Q: The target is a DUF6176 family protein from Weissella: MHTELTKFYIRPGKEARVHDWMSFLSEHLSEVSLTLPAEHIFIESVFYEEQAEKPCLYWFTVETNGGRDVEKSPDWIDKEHIAYWNECIDNSREPINLTALMTCFAPRVKENMSTQPNLKHSVHIND

The starting design is a 78-residue minibinder: NERLRKLFLEELKYLAKEAEEESDNPALQKAYAEAVKLYEANPDSKGKIEEIAKKVAEEVDDPDDEHLQFFQLFLPAQ

The two are predicted to dock like this:
Amino acid sequence: MHTELTKFYIRPGKEARVHDWMSFLSEHLSEVSLTLPAEHIFIESVFYEEQAEKPCLYWFTVETNGGRDVEKSPDWIDKEHIAYWNECIDNSREPINLTALMTCFAPRVKENMSTQPNLKHSVHIND
Amino acid sequence: NERLRKLFLEELKYLAKEAEEESDNPALQKAYAEAVKLYEANPDSKGKIEEIAKKVAEEVDDPDDEHLQFFQLFLPAQ
Repeated sequence: MHTELTKFYIRPGKEARVHDWMSFLSEHLSEVSLTLPAEHIFIESVFYEEQAEKPCLYWFTVETNGGRDVEKSPDWIDKEHIAYWNECIDNSREPINLTALMTCFAPRVKENMSTQPNLKHSVHIND
Repeated sequence: NERLRKLFLEELKYLAKEAEEESDNPALQKAYAEAVKLYEANPDSKGKIEEIAKKVAEEVDDPDDEHLQFFQLFLPAQ
């Protein structure tokens, strides 16, 4: 299990549409949550940097390898998400993958990812 | 909500197919298949599916088995 953080640039003039996009996701969080296990995603969070020279989004995930490619999903929610993505994200600019230096999970969060709740009561960071 | 029920079934089917193809655990594969059948027959069966997921956890030797984790993450916590 690892974390990823990626910076994506917003197409000029699409800032209001990004707001619509995030409102859409927020209105459908139950549906979004149901798609995360197939993508092998445990947490997904999106941040907007308003004060940047160029407006951008930071896309944060906690995930494992081998998840379903969202572009191949048959689900209506993923199709709408991809349509917003194609409209709003500036694909002419390379996304910036930030280097993850350290990730820490609280003991109870790690325990909830295990199938044996009494396995380990650790307050120390592993990995 | 019919749209949400359809999505739940489609995602459960995906996870069941992934376990069929990638898991080495027959009990886990059977548990997924049973969960799909129950939900297809009655969308109010989430409680029974949660019981199936809890019970199969006792039959999986690796507590960090990814297909077991995806099954448990898909369902509400107790």

How does it sit?

A: Every structure and binding effect described here is computed, not measured. The binder's first helix lies along the target's Glu31, Leu34, Thr35 and Ala38, also reaching Arg68, Asp75 and Trp76. Its fourth helix covers the target's Pro37, His40 and Phe42 and, with the preceding loop, meets Met113 and Thr115.

Q: The first round swaps the binder's Asp64 to Arg. This loop residue only grazes the target's Ser114 and Thr115. How does predicted affinity change?

A: It falls sharply, and no reliable binding arrangement emerges. Such light contact doesn't explain the loss, though Asp64 might help shape its own loop. The starting design remains the incumbent, the best so far, on which each round builds.

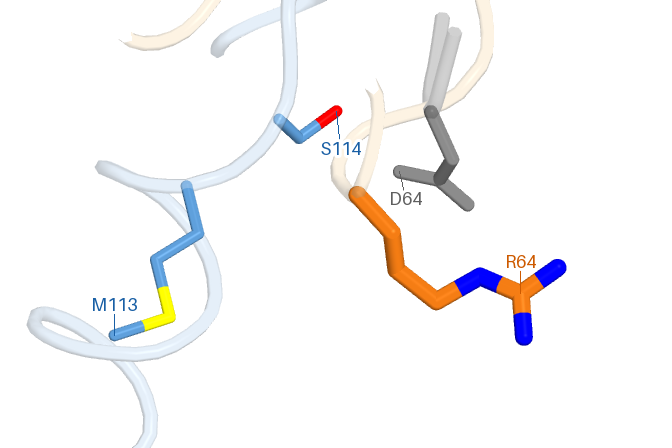
Asp64 to Arg, overlaid on the earlier pose near Met113 and Ser114, with the old side chain gray, the new one orange and target residues blue. Each close-up shows one of several predicted models, with close polar atoms joined by dashes; the text counts only contacts that most of the models share.

Q: Leu73, in the fourth helix, rests on the target's Phe42. With Leu73 to Met, is predicted binding more or less avid?

A: More avid, and this becomes the incumbent. Methionine keeps Phe42 and adds Pro37, so its longer, flexible chain probably fits this nonpolar patch better.

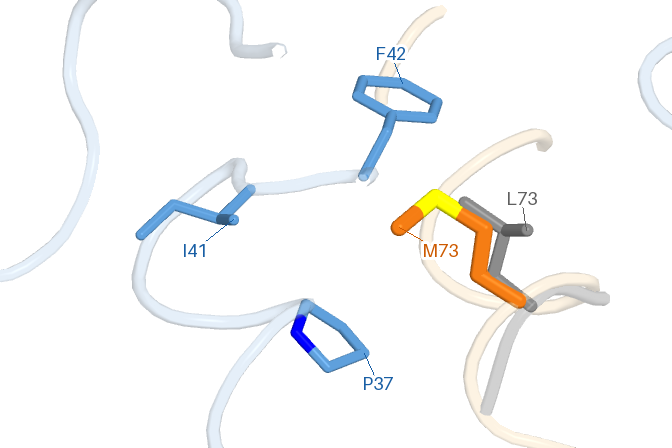
Leu73 to Met beside the target's Pro37, Ile41 and Phe42.

Q: Neighboring Phe74 lies against the target's Leu34 and Pro37. Should Phe74 to Leu be carried forward?

A: Yes, it is predicted to boost binding and joins the incumbent. Leucine touches the same residues, so the contacts don't explain the gain; a smaller side chain may settle more easily.

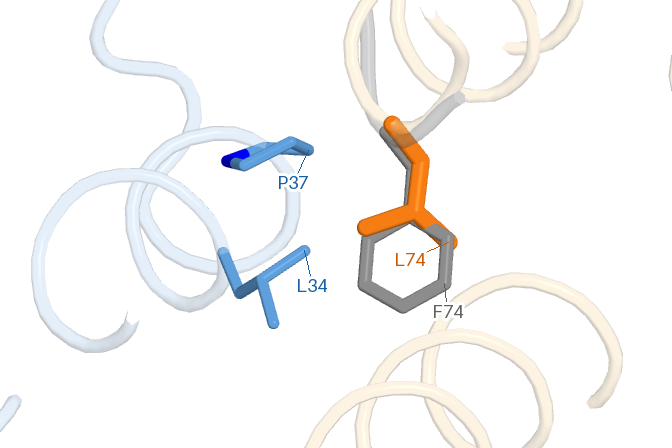
Phe74 to Leu beside the target's Leu34 and Pro37.

Q: Next come Glu11 to Gln and Pro76 to Ser. In the first helix, Glu11 touches the target's Leu34 and Thr35 and forms a salt bridge with Arg68, but sits near the negative Asp75. Pro76 has no lasting target contact. Is predicted binding worse?

A: No, it's better, and both swaps are kept. Gln11 retains Leu34 and Thr35 and hydrogen-bonds to Asp75. The binder's Glu10 takes over the Arg68 salt bridge and meets Pro74 and Asp75, while its Phe8 leaves Leu34. Ser76 stays off the target. Relieving charge repulsion may help, as may removing a helix proline, but neither swap can be credited alone.

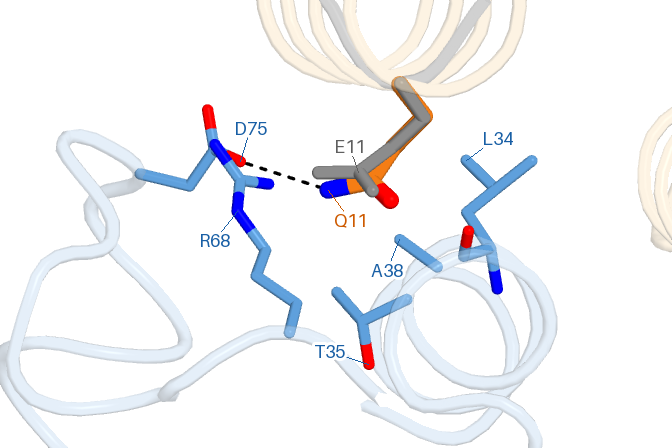
Glu11 to Gln among the target's Leu34, Thr35, Arg68 and Asp75.

Q: The binder's Leu15 touches the target's Pro37 and Ala38, and its loop residue Ala77 touches Ser33 and Leu34. Do Leu15 to Glu and Ala77 to Phe together tighten or loosen binding?

A: They loosen it greatly in the prediction, which finds no convincing complex. A charge against a nonpolar patch, or a ring replacing a methyl group, could each be responsible.

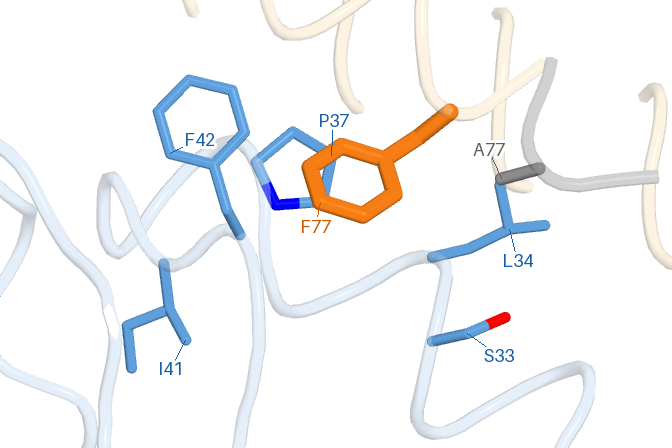
Ala77 to Phe near the target's Ser33, Leu34 and Pro37.

Q: The binder's Arg3 leans on the target's Trp76, and Gln11 contacts Leu34, Thr35 and Asp75. Do Arg3 to His and Gln11 to Ser bring stronger binding?

A: No, predicted binding weakens. His3 touches Glu31 and hydrogen-bonds to Trp76. Ser11 makes only a hydrogen bond to Leu34's backbone, and the binder's Glu10 loses Arg68, Pro74 and Asp75. Those losses may matter, but this round cannot separate the swaps.

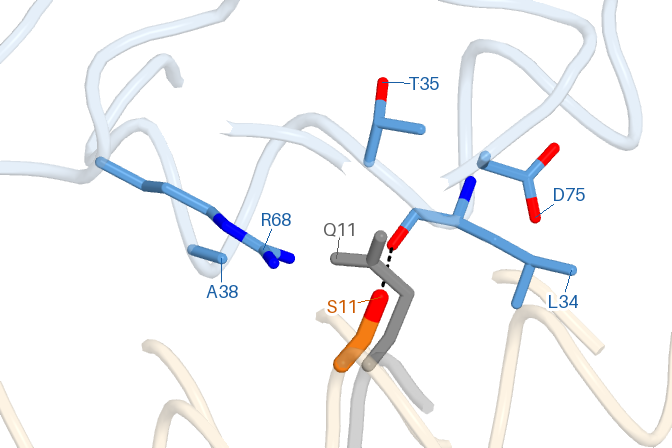
Gln11 to Ser among the target's Leu34, Thr35, Arg68 and Asp75.

Q: Leu4, early in the first helix, touches the target's Glu31. What does Leu4 to Ser do to predicted affinity?

A: It holds steady, so the incumbent stays. Serine only brushes Glu31, and the binder's Leu74 loses Pro37. Leucine against a charged side chain probably contributes little.

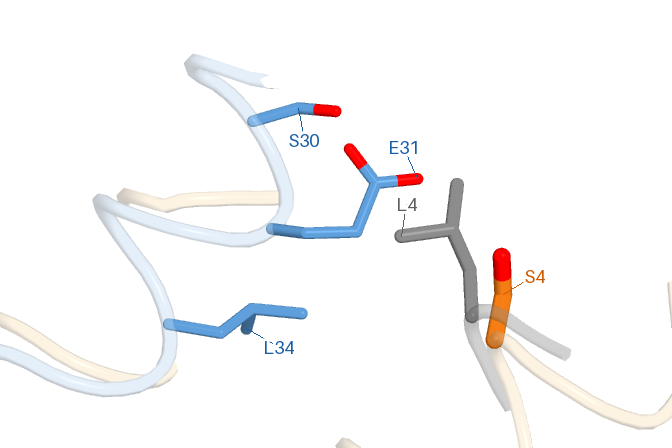
Leu4 to Ser near the target's Ser30, Glu31 and Leu34.

Q: The binder's Tyr14 lies on the target's Ala38 and Arg68, and Leu74 on Leu34 and Pro37. With Tyr14 to Lys and Leu74 to Phe, is binding more or less avid?

A: Far less avid, as modelled. Lys14 keeps both neighbors, hydrogen-bonds to Ser73 and pairs with Asp75, but puts positive charge near Arg68. The binder's Glu10 loses its contacts, while Phe74 touches what leucine did. Both swaps may cost something, since leucine has already outperformed phenylalanine at 74.

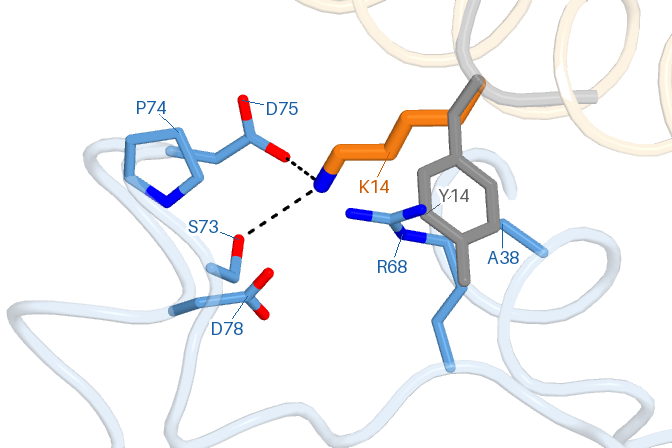
Tyr14 to Lys among the target's Ala38, Arg68, Ser73 and Asp75.

Q: Should Tyr14 to Gln, replacing that ring over the target's Ala38 and Arg68, be adopted?

A: No, it is predicted to undermine binding severely. Gln14 touches only Arg68, and the binder's Glu10 again loses its partners. The flat ring may hold Arg68 where Glu10 can reach it.

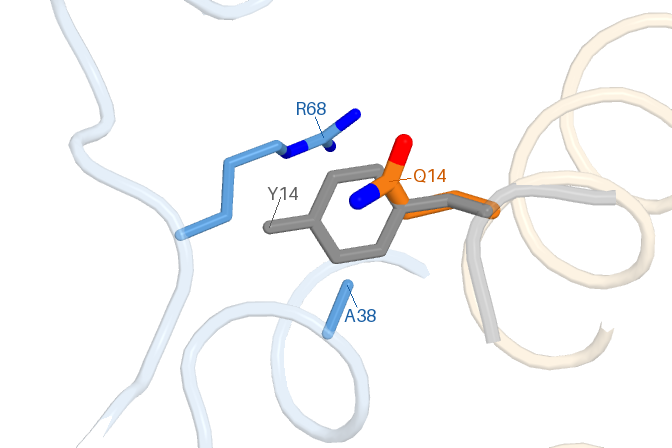
Tyr14 to Gln beside the target's Ala38 and Arg68.

Q: Gln11 touches the target's Leu34 and Thr35 and hydrogen-bonds to Asp75. Is Gln11 to His worse at binding?

A: Yes, it is predicted to be worse, although histidine hydrogen-bonds to Arg68, Asp75 and Leu34's backbone. The binder's Glu10 slips off Pro74 and Asp75, and its Leu15 off Ala38. The rigid ring may gain its bonds at its neighbors' expense.

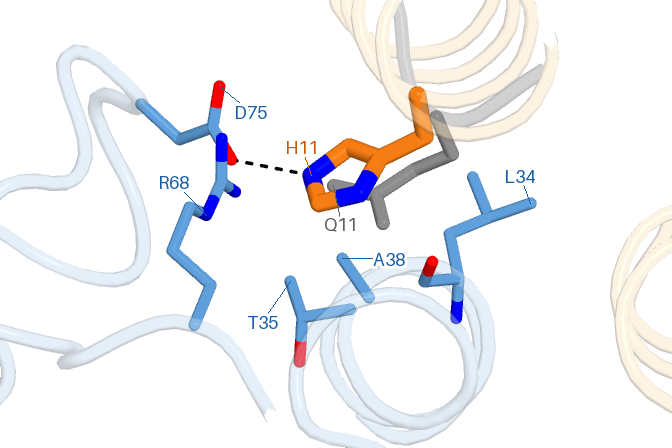
Gln11 to His among the target's Leu34, Thr35, Arg68 and Asp75.

Q: Now take Tyr14 to Met with Phe70 to Lys. Tyr14 covers the target's Ala38 and Arg68; Phe70, in the fourth helix, covers Pro37, His40 and Phe42. Is binding tightened or loosened?

A: Much loosened, by the look of the prediction, and the binder shifts. Met14 touches Arg68 and Pro74. Lys70 leaves Pro37 and Phe42, touching Ala38 and His40 and hydrogen-bonding to Gly66's backbone. Losing either aromatic ring could account for the drop.

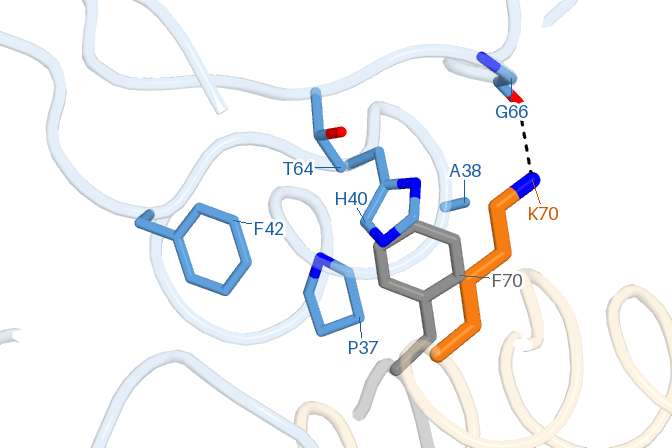
Phe70 to Lys among the target's Pro37, His40, Phe42 and Gly66.

Q: Does Gln11 to Ser alone, replacing the side chain that spans the target's Leu34, Thr35 and Asp75, give stronger binding?

A: No, computed binding weakens. Serine again bonds only to Leu34's backbone, and the binder's Glu10 loses its contacts. Serine seems too short to span the site, and it suffices for a loss without the Arg3 swap.

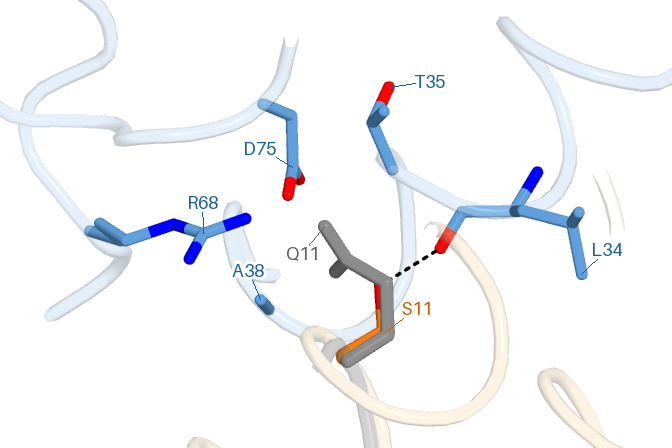
Gln11 to Ser alone, near the target's Leu34, Thr35, Arg68 and Asp75.

Q: Leu7, in the first helix, nestles among the target's Glu31, Leu34, Asp75 and Ile77. How does Leu7 to Gln change predicted affinity?

A: It falls. Glutamine adds a hydrogen bond to Glu31's backbone but loses Ile77, and the binder's Leu15, Phe70 and Leu74 each give up a nonpolar contact. A hydrophobic side chain probably seats this helix better.

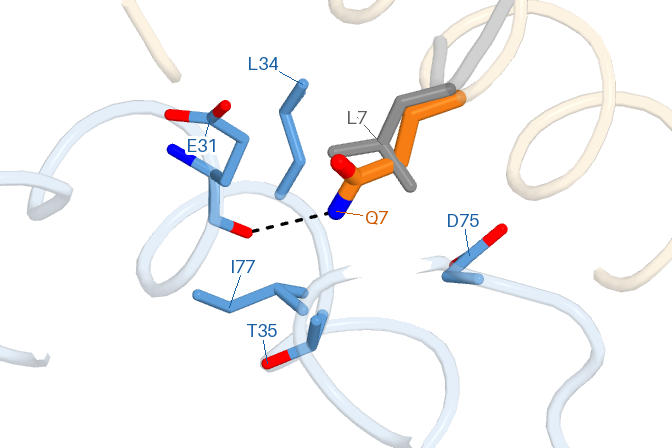
Leu7 to Gln among the target's Glu31, Leu34, Asp75 and Ile77.

Q: Gln11 to Phe puts a nonpolar ring where glutamine meets the target's Leu34, Thr35 and Asp75. More or less avid?

A: Far less avid, by prediction. The ring touches those residues plus Ala38 and Arg68, but cannot make the Asp75 hydrogen bond. The binder shifts, its Leu7 losing Ile77 and its Glu10 losing Arg68 and Asp75. The ring is probably too bulky for this partly charged spot.

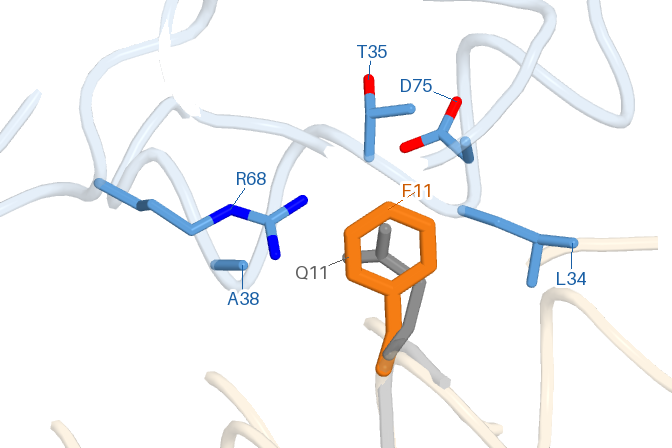
Gln11 to Phe among the target's Leu34, Ala38, Arg68 and Asp75.

Q: Should Gln11 to Glu and Met73 to Ala go forward together? Gln11 bonds to the target's Asp75, and Met73 covers Pro37 and Phe42.

A: No, they are predicted to undermine binding badly, and the binder moves. Glu11 takes Arg68 from the binder's Glu10 and again sits near Asp75, while Ala73 only skims Pro37. Repulsion and lost packing are both plausible, and their shares are unknown.

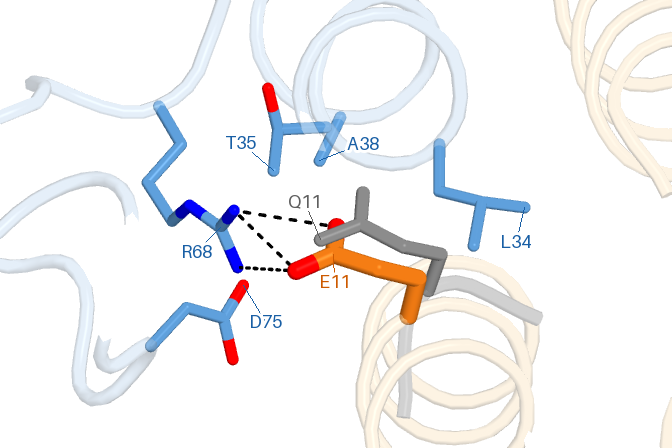
Gln11 to Glu near the target's Thr35, Arg68 and Asp75.

Q: Is Met73 to Tyr, on that same Pro37 and Phe42 patch of the target, worse at binding?

A: Yes, far worse in the model. Tyrosine adds Leu36 and Ile41 and hydrogen-bonds to Ile41's backbone. However, the binder's Pro63 loses its backbone-to-backbone bond with Thr115, its Glu66 stops pressing on Thr64, and its Leu15 leaves Ala38. The ring may wedge the surrounding interface apart.

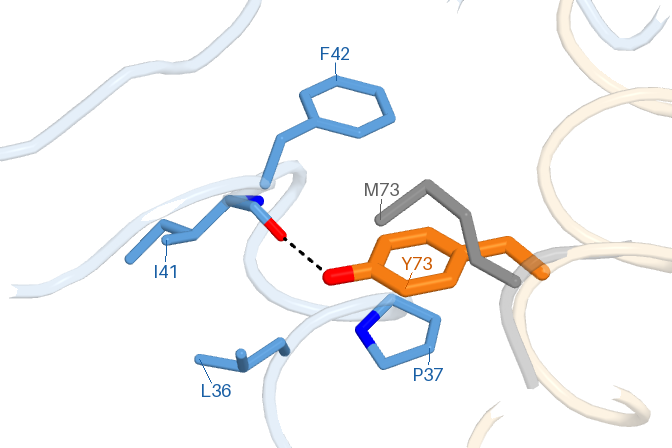
Met73 to Tyr among the target's Leu36, Pro37, Ile41 and Phe42.

Q: With Tyr14 to Lys alone, removing the ring from the target's Ala38 and Arg68, is binding tightened or loosened?

A: Greatly loosened, the prediction says, even with Leu74 in place. Lysine touches Ala38, bonds to Ser73 and pairs with Asp75, but leaves Arg68, and the binder's Glu10 loses its contacts. Every replacement tried at 14 breaks the Glu10 salt bridge, suggesting that the ring supports it.

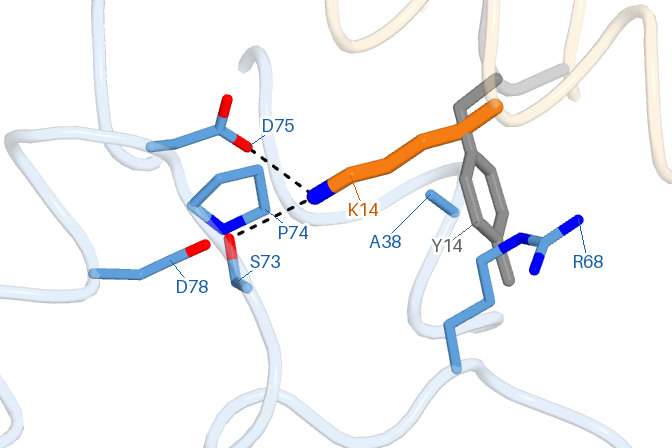
Tyr14 to Lys alone, near the target's Ala38, Arg68, Ser73 and Asp75.

Q: The binder's Arg3 rests against the target's Trp76. Does Arg3 to Asn bring stronger binding?

A: No, predicted binding is about the same as the incumbent's. Asparagine hardly reaches Trp76, so this peripheral contact seems dispensable.

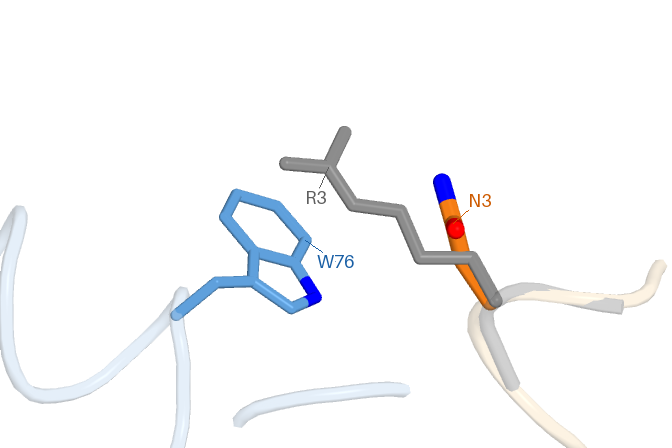
Arg3 to Asn beside the target's Trp76.

Q: Gln69, in the fourth helix, touches the target's Phe42 and hydrogen-bonds to Met113's backbone. How does Gln69 to Leu change predicted affinity?

A: It holds steady, and the incumbent stays. Leucine lies against Phe42, Met113, Ser114 and Thr115, while the binder's Phe70 loses Phe42. The added packing may offset that loss and the missing hydrogen bond.

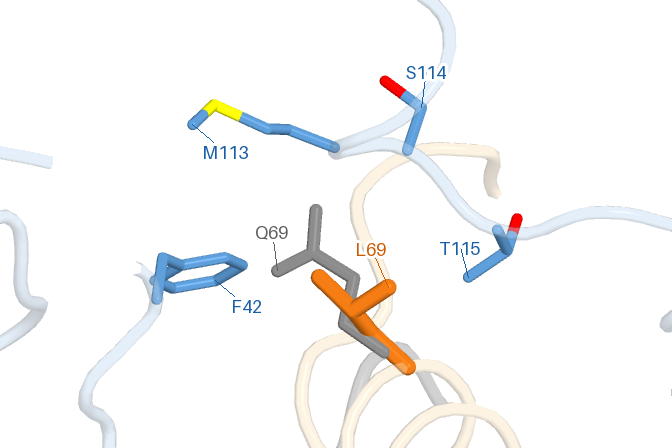
Gln69 to Leu among the target's Phe42, Met113, Ser114 and Thr115.

Q: Which design is best overall?

A: The incumbent from round four, carrying Glu11 to Gln, Leu73 to Met, Phe74 to Leu and Pro76 to Ser. It is predicted to bind far better than the start, with a confidently modelled interface.

Its sequence is: NERLRKLFLEQLKYLAKEAEEESDNPALQKAYAEAVKLYEANPDSKGKIEEIAKKVAEEVDDPDDEHLQFFQMLLSAQ

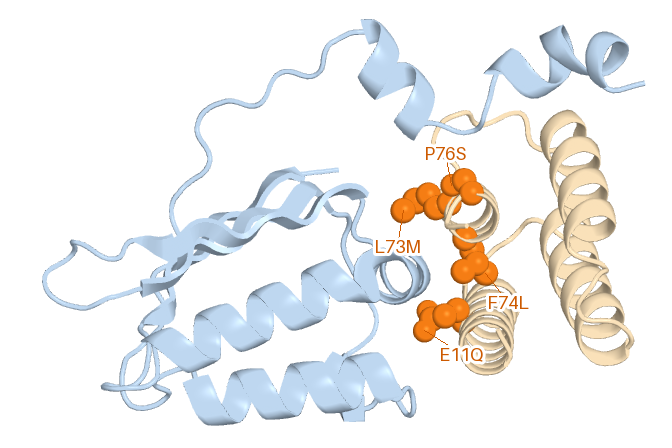
The final complex, with the target pale blue, the binder pale orange and the side chains that differ from the start as orange spheres.

Q: What does this target want from a binder?

A: The predictions favor moderately sized nonpolar side chains over the target's Leu34, Pro37 and Phe42: methionine at binder position 73 and leucine at 74, with leucine at 7 reaching Ile77. Leu15, Phe70 and Ala77 also line this region, though they are changed only in pairs, so their individual importance is uncertain.

Around the target's Arg68 and Asp75, the predictions favor the binder's Tyr14 ring and a neutral, polar Gln11, with Glu10 supplying the salt bridge. Binder positions 3, 4 and 69 tolerate the single swaps tried.

They disfavor aromatic rings at binder positions 11, 73 and 74, serine at 11, glutamine at 7, loss of the ring at 14, and arginine in place of Asp64. Extra contacts from one side chain tend not to pay when its neighbors lose theirs.